Engineer: The target is a C40 family peptidase from Paenibacillus: MKSLGTPYEYGSSRSSTATFDCSDFVRQAYKDALGLTLPADSRQQGDYIKDNGTAVYSIDSLKRGDLVFFMSYKGSSAKSYQGIDKQKQRITHVAIYLGNGQLLHTYSKESGGVIVDQLDGAWVHRFMFGGSVLK

The starting nanobody is: QVQLQESGGGLVQPGGSLRLSCAASGLTSSWLLMSWYRQAPGKERELVATTISIGGGTQYADSVKGRFTISRDNAKNTVSLQMNSLKPEDTAVYYCNLYKLRGGLIDEYWGQGTQVTVSS

Structure prediction before any mutation:
């Protein structure tokens, strides 16, 4: 069952302090697997990806293992994001791309666990960029 | 090389139970998630249940929620699927799937599958 989609899921996921918990999951995953300590929050993690030159700005360019960064939820339709310069928005969420349109991420340790979601609906509109943690 | 081996499939009557097991061998570092998928004849492969290493989360398809339970034994690198209250609609080949994070990449592994048949 997908946990993604409607404004009610947005409210749930956004109001659960998911931005901080999502970056903790990413940090823990890379620390456990590689001994690599990523920056503490999603904004700094996004800067890390841009600084290492691996950022991609199209969903079609994402590869399995990439980090994916998202702006704030503003609605379920593309119209809610019309006119927004996504490169100037604040990063509020990060996930690991599993390929085939799937995201691995968490909203918080207290309110929920790590889950697999689809990169569809509002997530597509919120997409800012993604990229590999390795050059 | 990581290899996944499923076991525990078979023929069972409606309302019965089966326990599937998936053993991972050749695993030299931690896995990211392990899942059970199933594929019935003429249908697309579908996700059944997932267990995620960090945070311990589990996810279930709506069609199996409350009837199936995924569990893991990290000491043996195995994941099990307890299937209760089985229905003919659960008939499928069940596949174990593993994602492993390696050097900023995710490697994906599949088992060969085990047949589950629910029939009177």
């Amino acid at each position: 069952m997908k946990s993604l989609g409607t404004p009610y899921e947005y409210g749930s996921s956004r109001s659960s302090t998911a931005t901080f918990d999502c970056s903790d999951f990413v940090r823990q995953a890379y620390k456990d697997a590689l001994g690599l300590t990523l920056p503490a929050d999603s904004r700094q993690q996004g800067d890390y990806i841009k600084d290492n030159g691996t950022a991609v700005y199209s969903i079609d360019s994402l590869k399995r293992g990439d980090l994916v960064f998202f702006m704030s939820y503003k609605g379920s339709s593309a119209k809610s994001y019309q006119g927004i310069d996504k490169q100037k928005q604040r990063i509020t969420h990060v996930a690991i791309y599993l390929g085939n349109g799937q995201l691995l991420h968490t909203y918080s340790k207290e309110s929920g666990g790590v889950i697999v979601d689809q990169l569809d609906g509002a997530w597509v509109h919120r997409f800012m960029f993604g990229g590999s943690v390795l050059k | 090389q990581v290899q996944l081996q499923e076991s525990g499939g078979g023929l069972v009557q409606p309302g019965g139970s089966l326990r599937l097991s998936c053993a991972a061998s050749g695993l030299t570092s931690s896995w990211l998630l392990m899942s059970w998928y199933r594929q019935a004849p003429g249908k697309e492969r579908e996700l059944v249940a997932t267990t995620i290493s960090i945070g311990g989360g589990t996810q279930y398809a709506d069609s199996v929620k409350g009837r199936f339970t995924i569990s893991r034994d990290n000491a043996k690198n195995t994941v099990s699927l307890q299937m209760n209250s089985l229905k003919p609609e659960d008939t499928a080949v069940y596949y174990c799937n593993l994602y492993k994070l390696r050097g900023g990449l995710i490697d994906e592994y599949w088992g060969q599958g085990t047949q589950v048949t629910v029939s009177s």

Analyst: Every structure and binding outcome here comes from computer prediction, not measurement.

Engineer: The first round is S29→G in CDR1, numbering sequentially along each chain. Would it beat the starting design?

Analyst: The start has no reliable pose, so S29 has no assignable partner. They would probably be even, and the variant is just as hard to place.

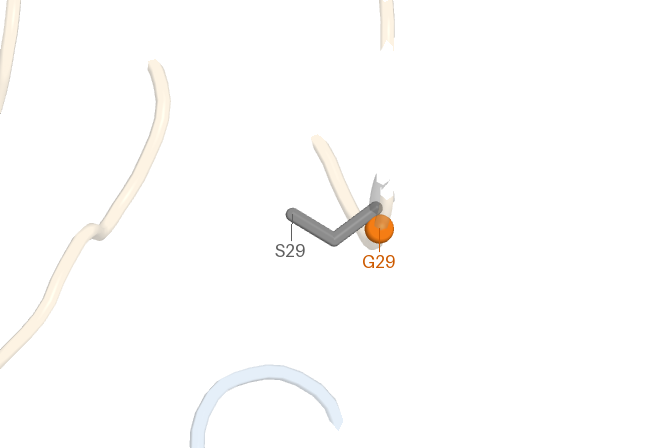
S29→G, with no target residue near enough to draw; close-ups show old side chains gray, new ones orange and target residues blue. Here and below, any dashes link polar atoms that lie close in one sampled model; some don't hold up in repeat predictions, and the text doesn't count them.

Engineer: What is the expected outcome of S30→Q, next door?

Analyst: S30 has no known contacts either. Predicted binding is probably unchanged, and the longer polar side chain leaves the pose unsettled.

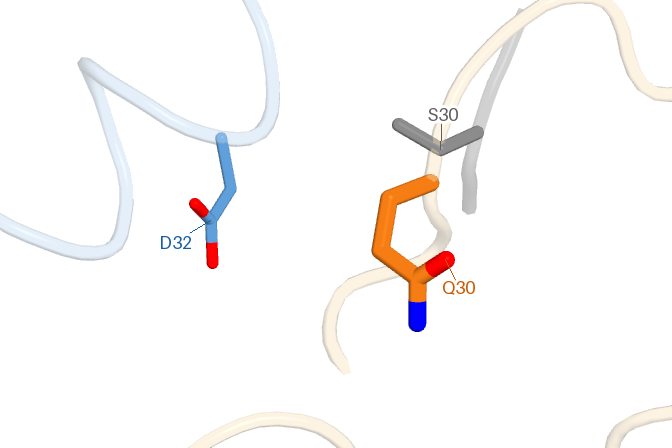
S30→Q with target D32.

Engineer: What is the net effect of Q59→F in CDR2, also without known partners?

Analyst: A predicted loss. Phenylalanine gives up glutamine's hydrogen-bonding amide, but without a trustworthy pose the cause is unclear.

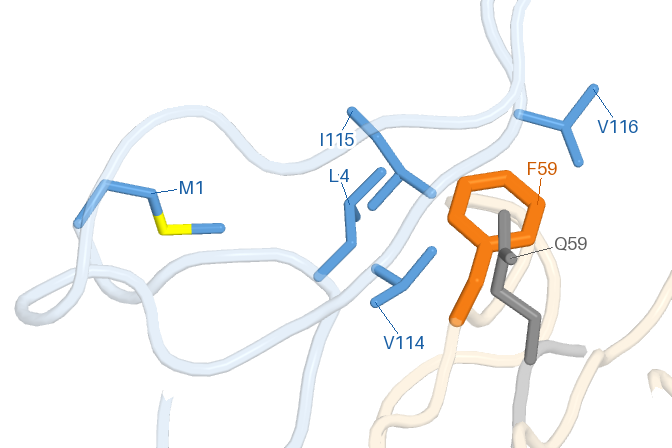
Q59→F with target L4, V114 and V116.

Engineer: Would L33→K, at another unplaced CDR1 position, beat the parent, our best design so far?

Analyst: It would probably fall short. The pose stays uncertain, so I can only guess that a charge suits this spot less than a hydrophobic side chain.

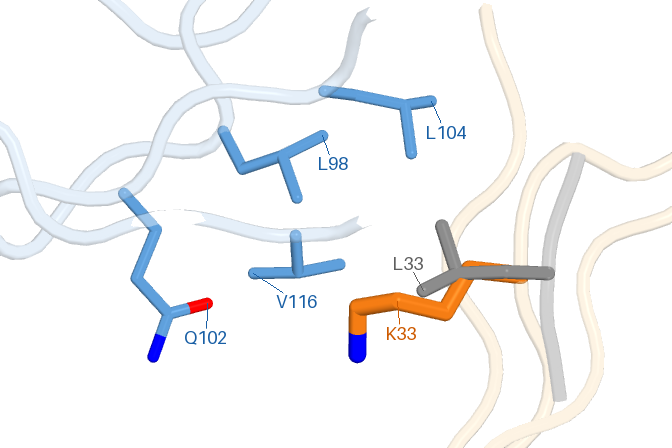
L33→K with target L98, L104 and V116.

Engineer: What should we expect from K100→V+R102→T+G103→R, at CDR3 positions with no established contacts?

Analyst: Binding is predicted to improve, so this becomes the parent. A pose emerges, with T102 grazing target L34, R103 grazing target L34 and L134, and V100 making no consistent contact. Rearranging the loop's charges may suit those leucines, but no single substitution can take the credit.

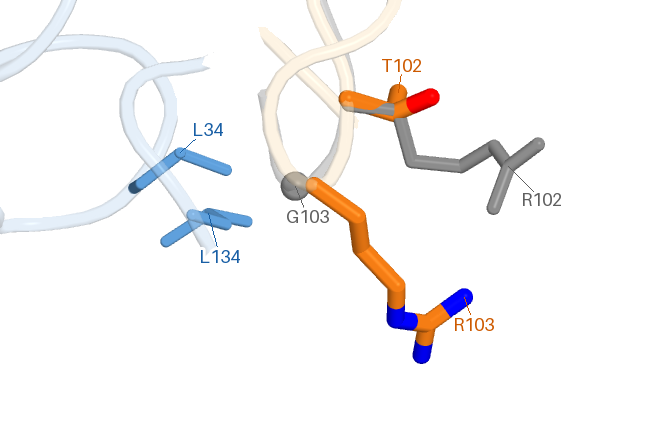
G103→R and R102→T with target L34 and L134.

Engineer: G104 lightly touches a broad patch, including target Y30, L34, R64 and L134. What is the net effect of G104→K?

Analyst: None is predicted, so the parent stays. Lysine only brushes target L134, while binder R103 settles against target L34, perhaps compensating.

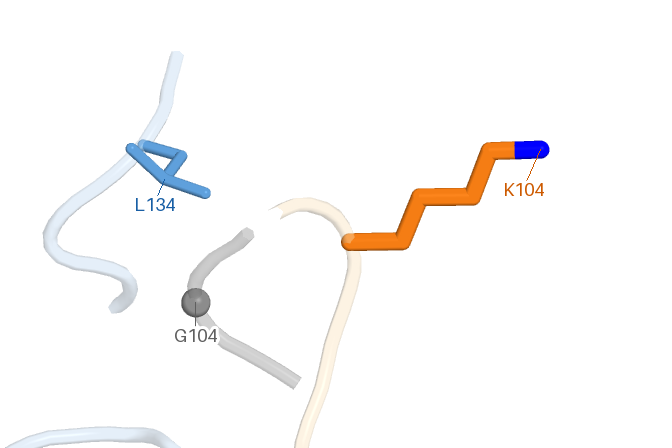
G104→K with target L134, the old binder overlaid on the new pose.

Engineer: I106 in CDR3 rests against target R64, G65 and L98. Is I106→V predicted to bind better than the parent?

Analyst: They would probably be even. Valine loses L98, keeps the other two and adds backbone hydrogen bonding with R64, which may offset the lost packing.

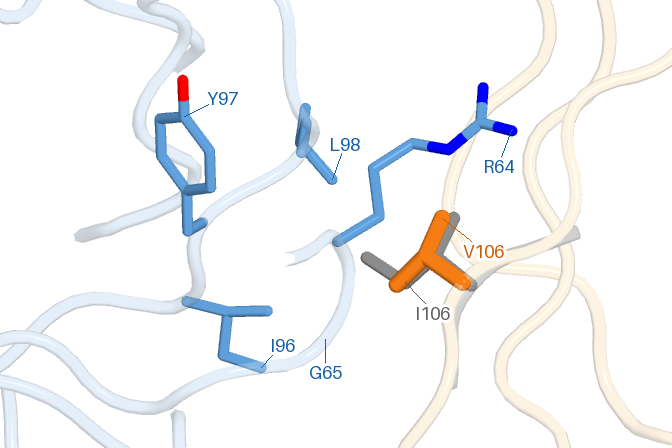
I106→V with target R64, G65 and L98.

Engineer: Binder T50 skims target V116, and L105 skims target R64 and G65 beside I106. What is the expected outcome of T50→P+L105→Y+I106→Y?

Analyst: Binding is expected to diminish, and the pose is no longer dependable. Proline could disturb the strand leading into CDR2, or the tyrosines could crowd CDR3; this round cannot separate them.

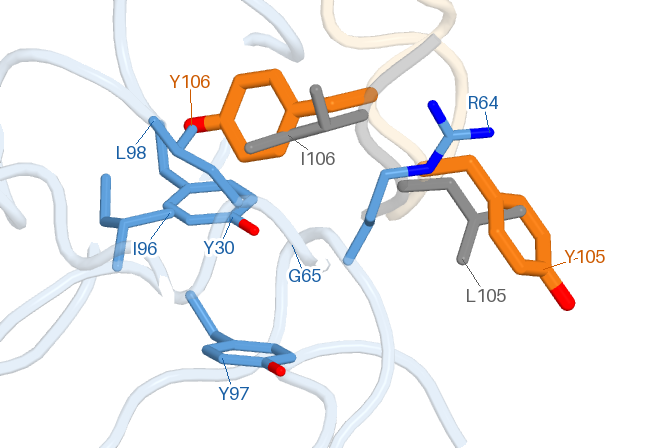
I106→Y and L105→Y with target R64, G65 and L98.

Engineer: S30 now just reaches target D32. What is the net effect of S30→Y?

Analyst: No predicted change. The ring lies against D32 and A33 on the target's helix, but that extra contact apparently earns nothing.

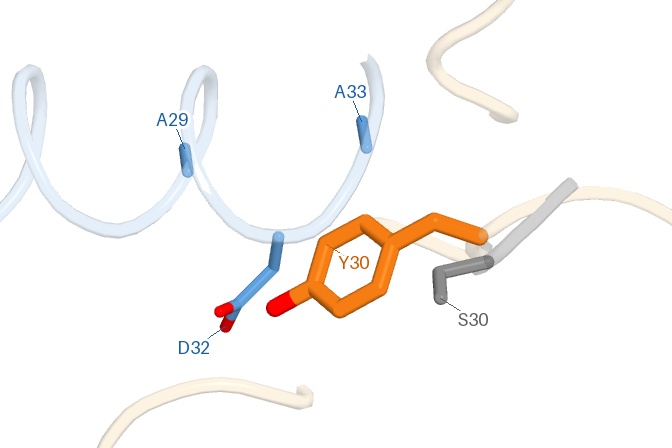
S30→Y with target D32 and A33.

Engineer: Y99 in CDR3 leans on L98 in a target strand. Would Y99→L beat the parent?

Analyst: Most likely, yes, and it carries forward. L99 only grazes target R64 and L98, but the pose shifts and binder L33 now packs against target V116. The smaller side chain may let the hydrophobic surfaces fit together better.

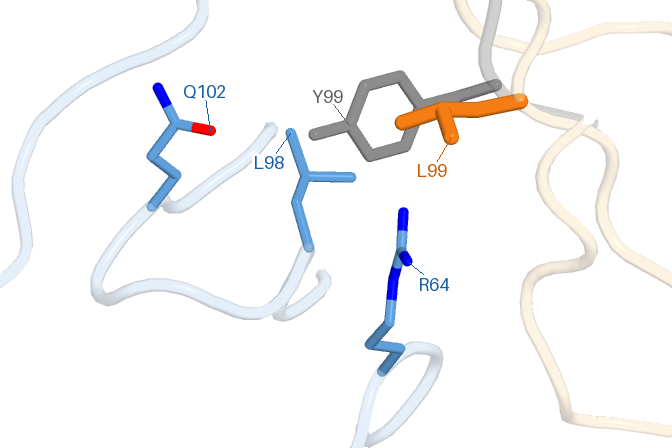
Y99→L with target R64 and L98.

Engineer: In this parent, S29 brushes target A33. What do you expect from S29→G here?

Analyst: Predicted binding is diminished. Glycine loses that touch, although binder S30 picks up target A33 and binder L99 presses on target L98. The substitution was neutral earlier, so serine may matter only once CDR1 sits against the helix.

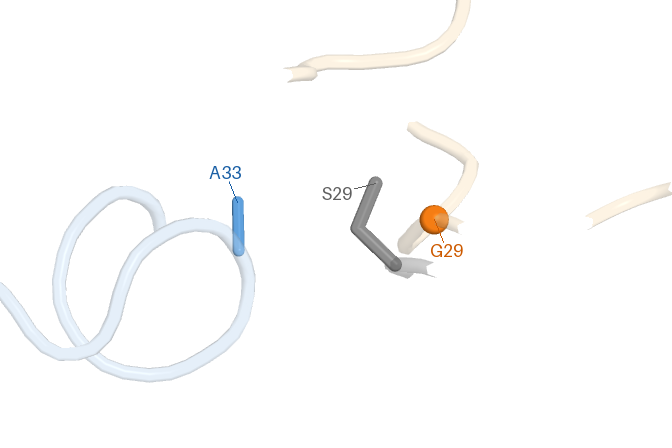
S29→G with target A33.

Engineer: I54 in CDR2 nestles against F25, Q28 and A29 of that helix. What is the net effect of I54→V?

Analyst: A predicted loss. Valine keeps those partners and binder S30 gains a hydrogen bond to target D32's backbone, but binder L101 leaves target A29. Isoleucine's extra carbon may help seat both loops.

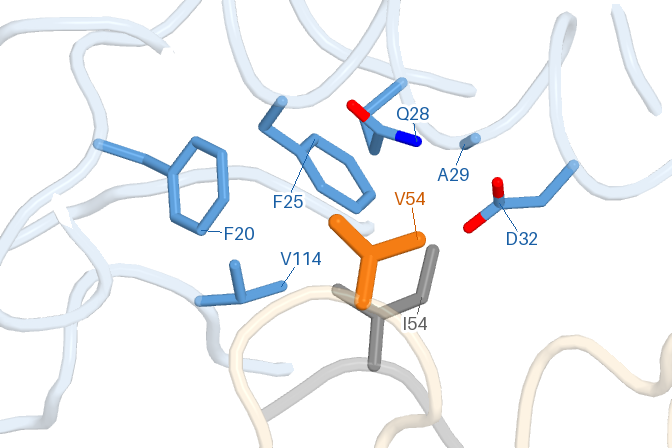
I54→V with target F25, Q28 and A29.

Engineer: Binder L32 in CDR1 sits against target L104. Would L32→M beat the parent?

Analyst: It would probably fall short. Methionine holds no stable contact, binder L33 loses target L98 and V116, and binder L101 loses target A29. Leucine's branched shape seems to brace neighbouring contacts as the more flexible methionine cannot.

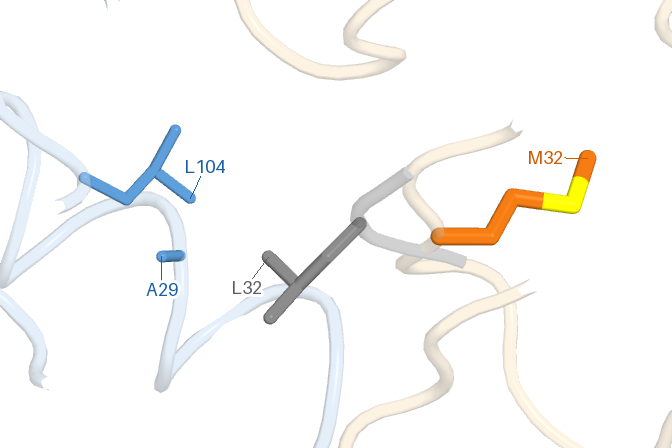
L32→M with target A29 and L104.

Engineer: Binder L33 contacts target L98 and V116, I52 contacts target L104, V114 and I115, and L105 grazes target R64. What is the expected outcome of L33→F+I52→P+L105→Y?

Analyst: Binding is predicted to drop sharply, with no credible pose left. Added bulk and a constrained CDR2 backbone could both disrupt the hydrophobic centre, though the blame cannot be divided.

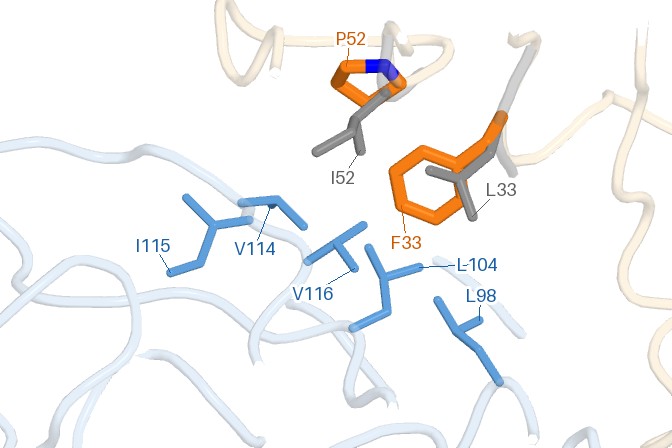
L33→F and I52→P with target L98, L104 and V116, the variant overlaid on the earlier pose.

Engineer: T102 in CDR3 makes slight contact with target L34. What is the net effect of T102→V?

Analyst: A predicted loss. Valine touches L34 just as lightly, so the contacts don't explain it.

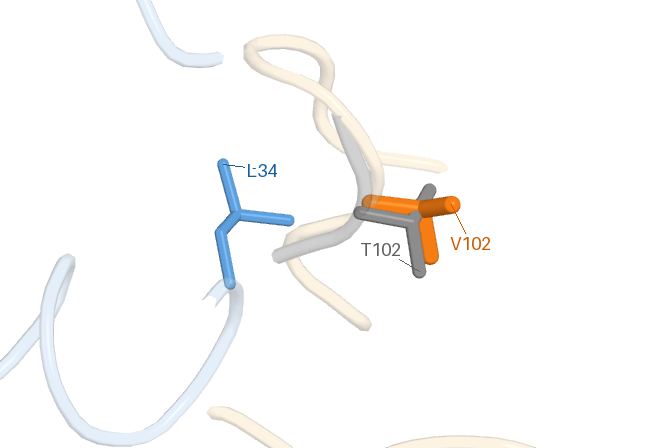
T102→V with target L34.

Engineer: Would S29→G+I52→V+D107→E beat the parent? S29 brushes target A33, I52 meets target L104, V114 and I115, and D107 has no lasting partner.

Analyst: It would probably fall short. G29 loses A33, V52 loses I115, and E107 finds nothing, although binder S30 hydrogen-bonds to target D32's backbone. Reduced packing may contribute, but S29→G was already unfavorable alone.

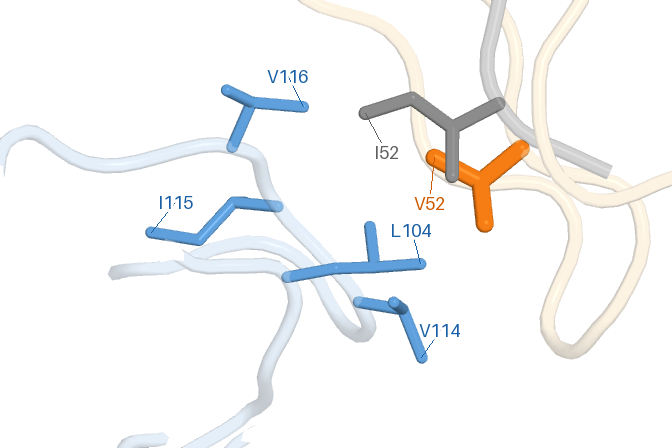
I52→V with target L104, V114 and I115.

Engineer: L105 in CDR3 only skims target R64. What is the expected outcome of L105→G?

Analyst: Binding is expected to improve greatly, making this the parent. Glycine lightly touches target R64 and G65, and the pose shifts: binder I54 gains target F20, and binder S30 hydrogen-bonds to target D32's backbone. That bond also appears in less favored variants, so the likelier explanation is that less bulk or a freer backbone lets the whole nanobody settle.

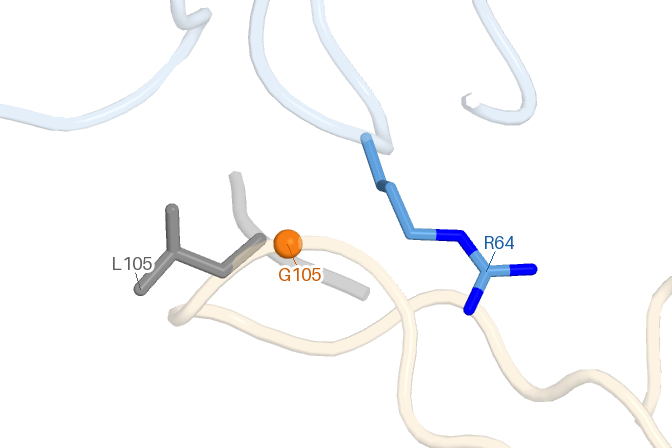
L105→G with target R64.

Engineer: Which design is best overall?

Analyst: That one, carrying Y99→L+K100→V+R102→T+G103→R+L105→G. It has a confidently modelled interface and is predicted to bind far better than the start: QVQLQESGGGLVQPGGSLRLSCAASGLTSSWLLMSWYRQAPGKERELVATTISIGGGTQYADSVKGRFTISRDNAKNTVSLQMNSLKPEDTAVYYCNLLVLTRGGIDEYWGQGTQVTVSS

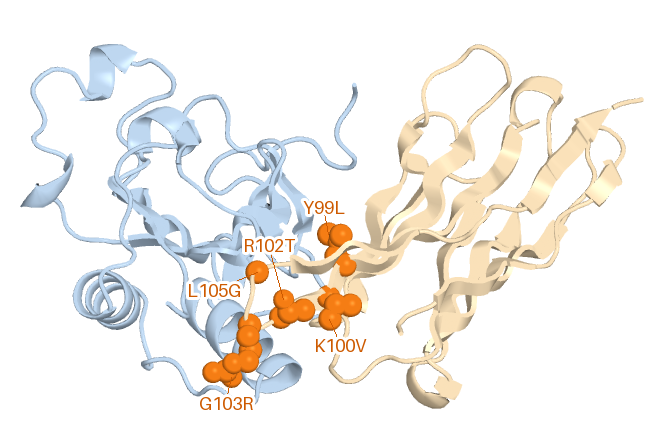
The final complex, target pale blue and binder pale orange, with side chains that differ from the start as orange spheres.

Engineer: What does this target want from a binder?

Analyst: The predictions favor aliphatic side chains over two neighbouring surfaces. On the target's strands and adjoining loop, binder L32, L33 and I52 cover target L98, L104, V114, I115 and V116. Around the helix, binder I54 meets target F20, F25, Q28 and A29, while binder L101 meets target A29, Y30 and A33. Binder I106 packs against target R64, G65 and L98, and valine is tolerated there.

Polar side chains complete the interface. Binder S29 rests on target A33, S30 and Q59 hydrogen-bond to the backbones of target D32 and V116 respectively, and E108 forms a salt bridge with target R64. Binder R103 lies against target L34 and L134, and both Q59 and framework L47 touch target L4.

In CDR3, the predictions favor leucine over tyrosine at 99, threonine at 102 and especially glycine at 105. They disfavor glycine at 29 once the binder is docked, methionine at 32, lysine at 33, valine at 54 and phenylalanine at 59, as well as the combinations pairing proline with new aromatic rings. They reward keeping the hydrophobic contacts intact and giving CDR3 room to settle.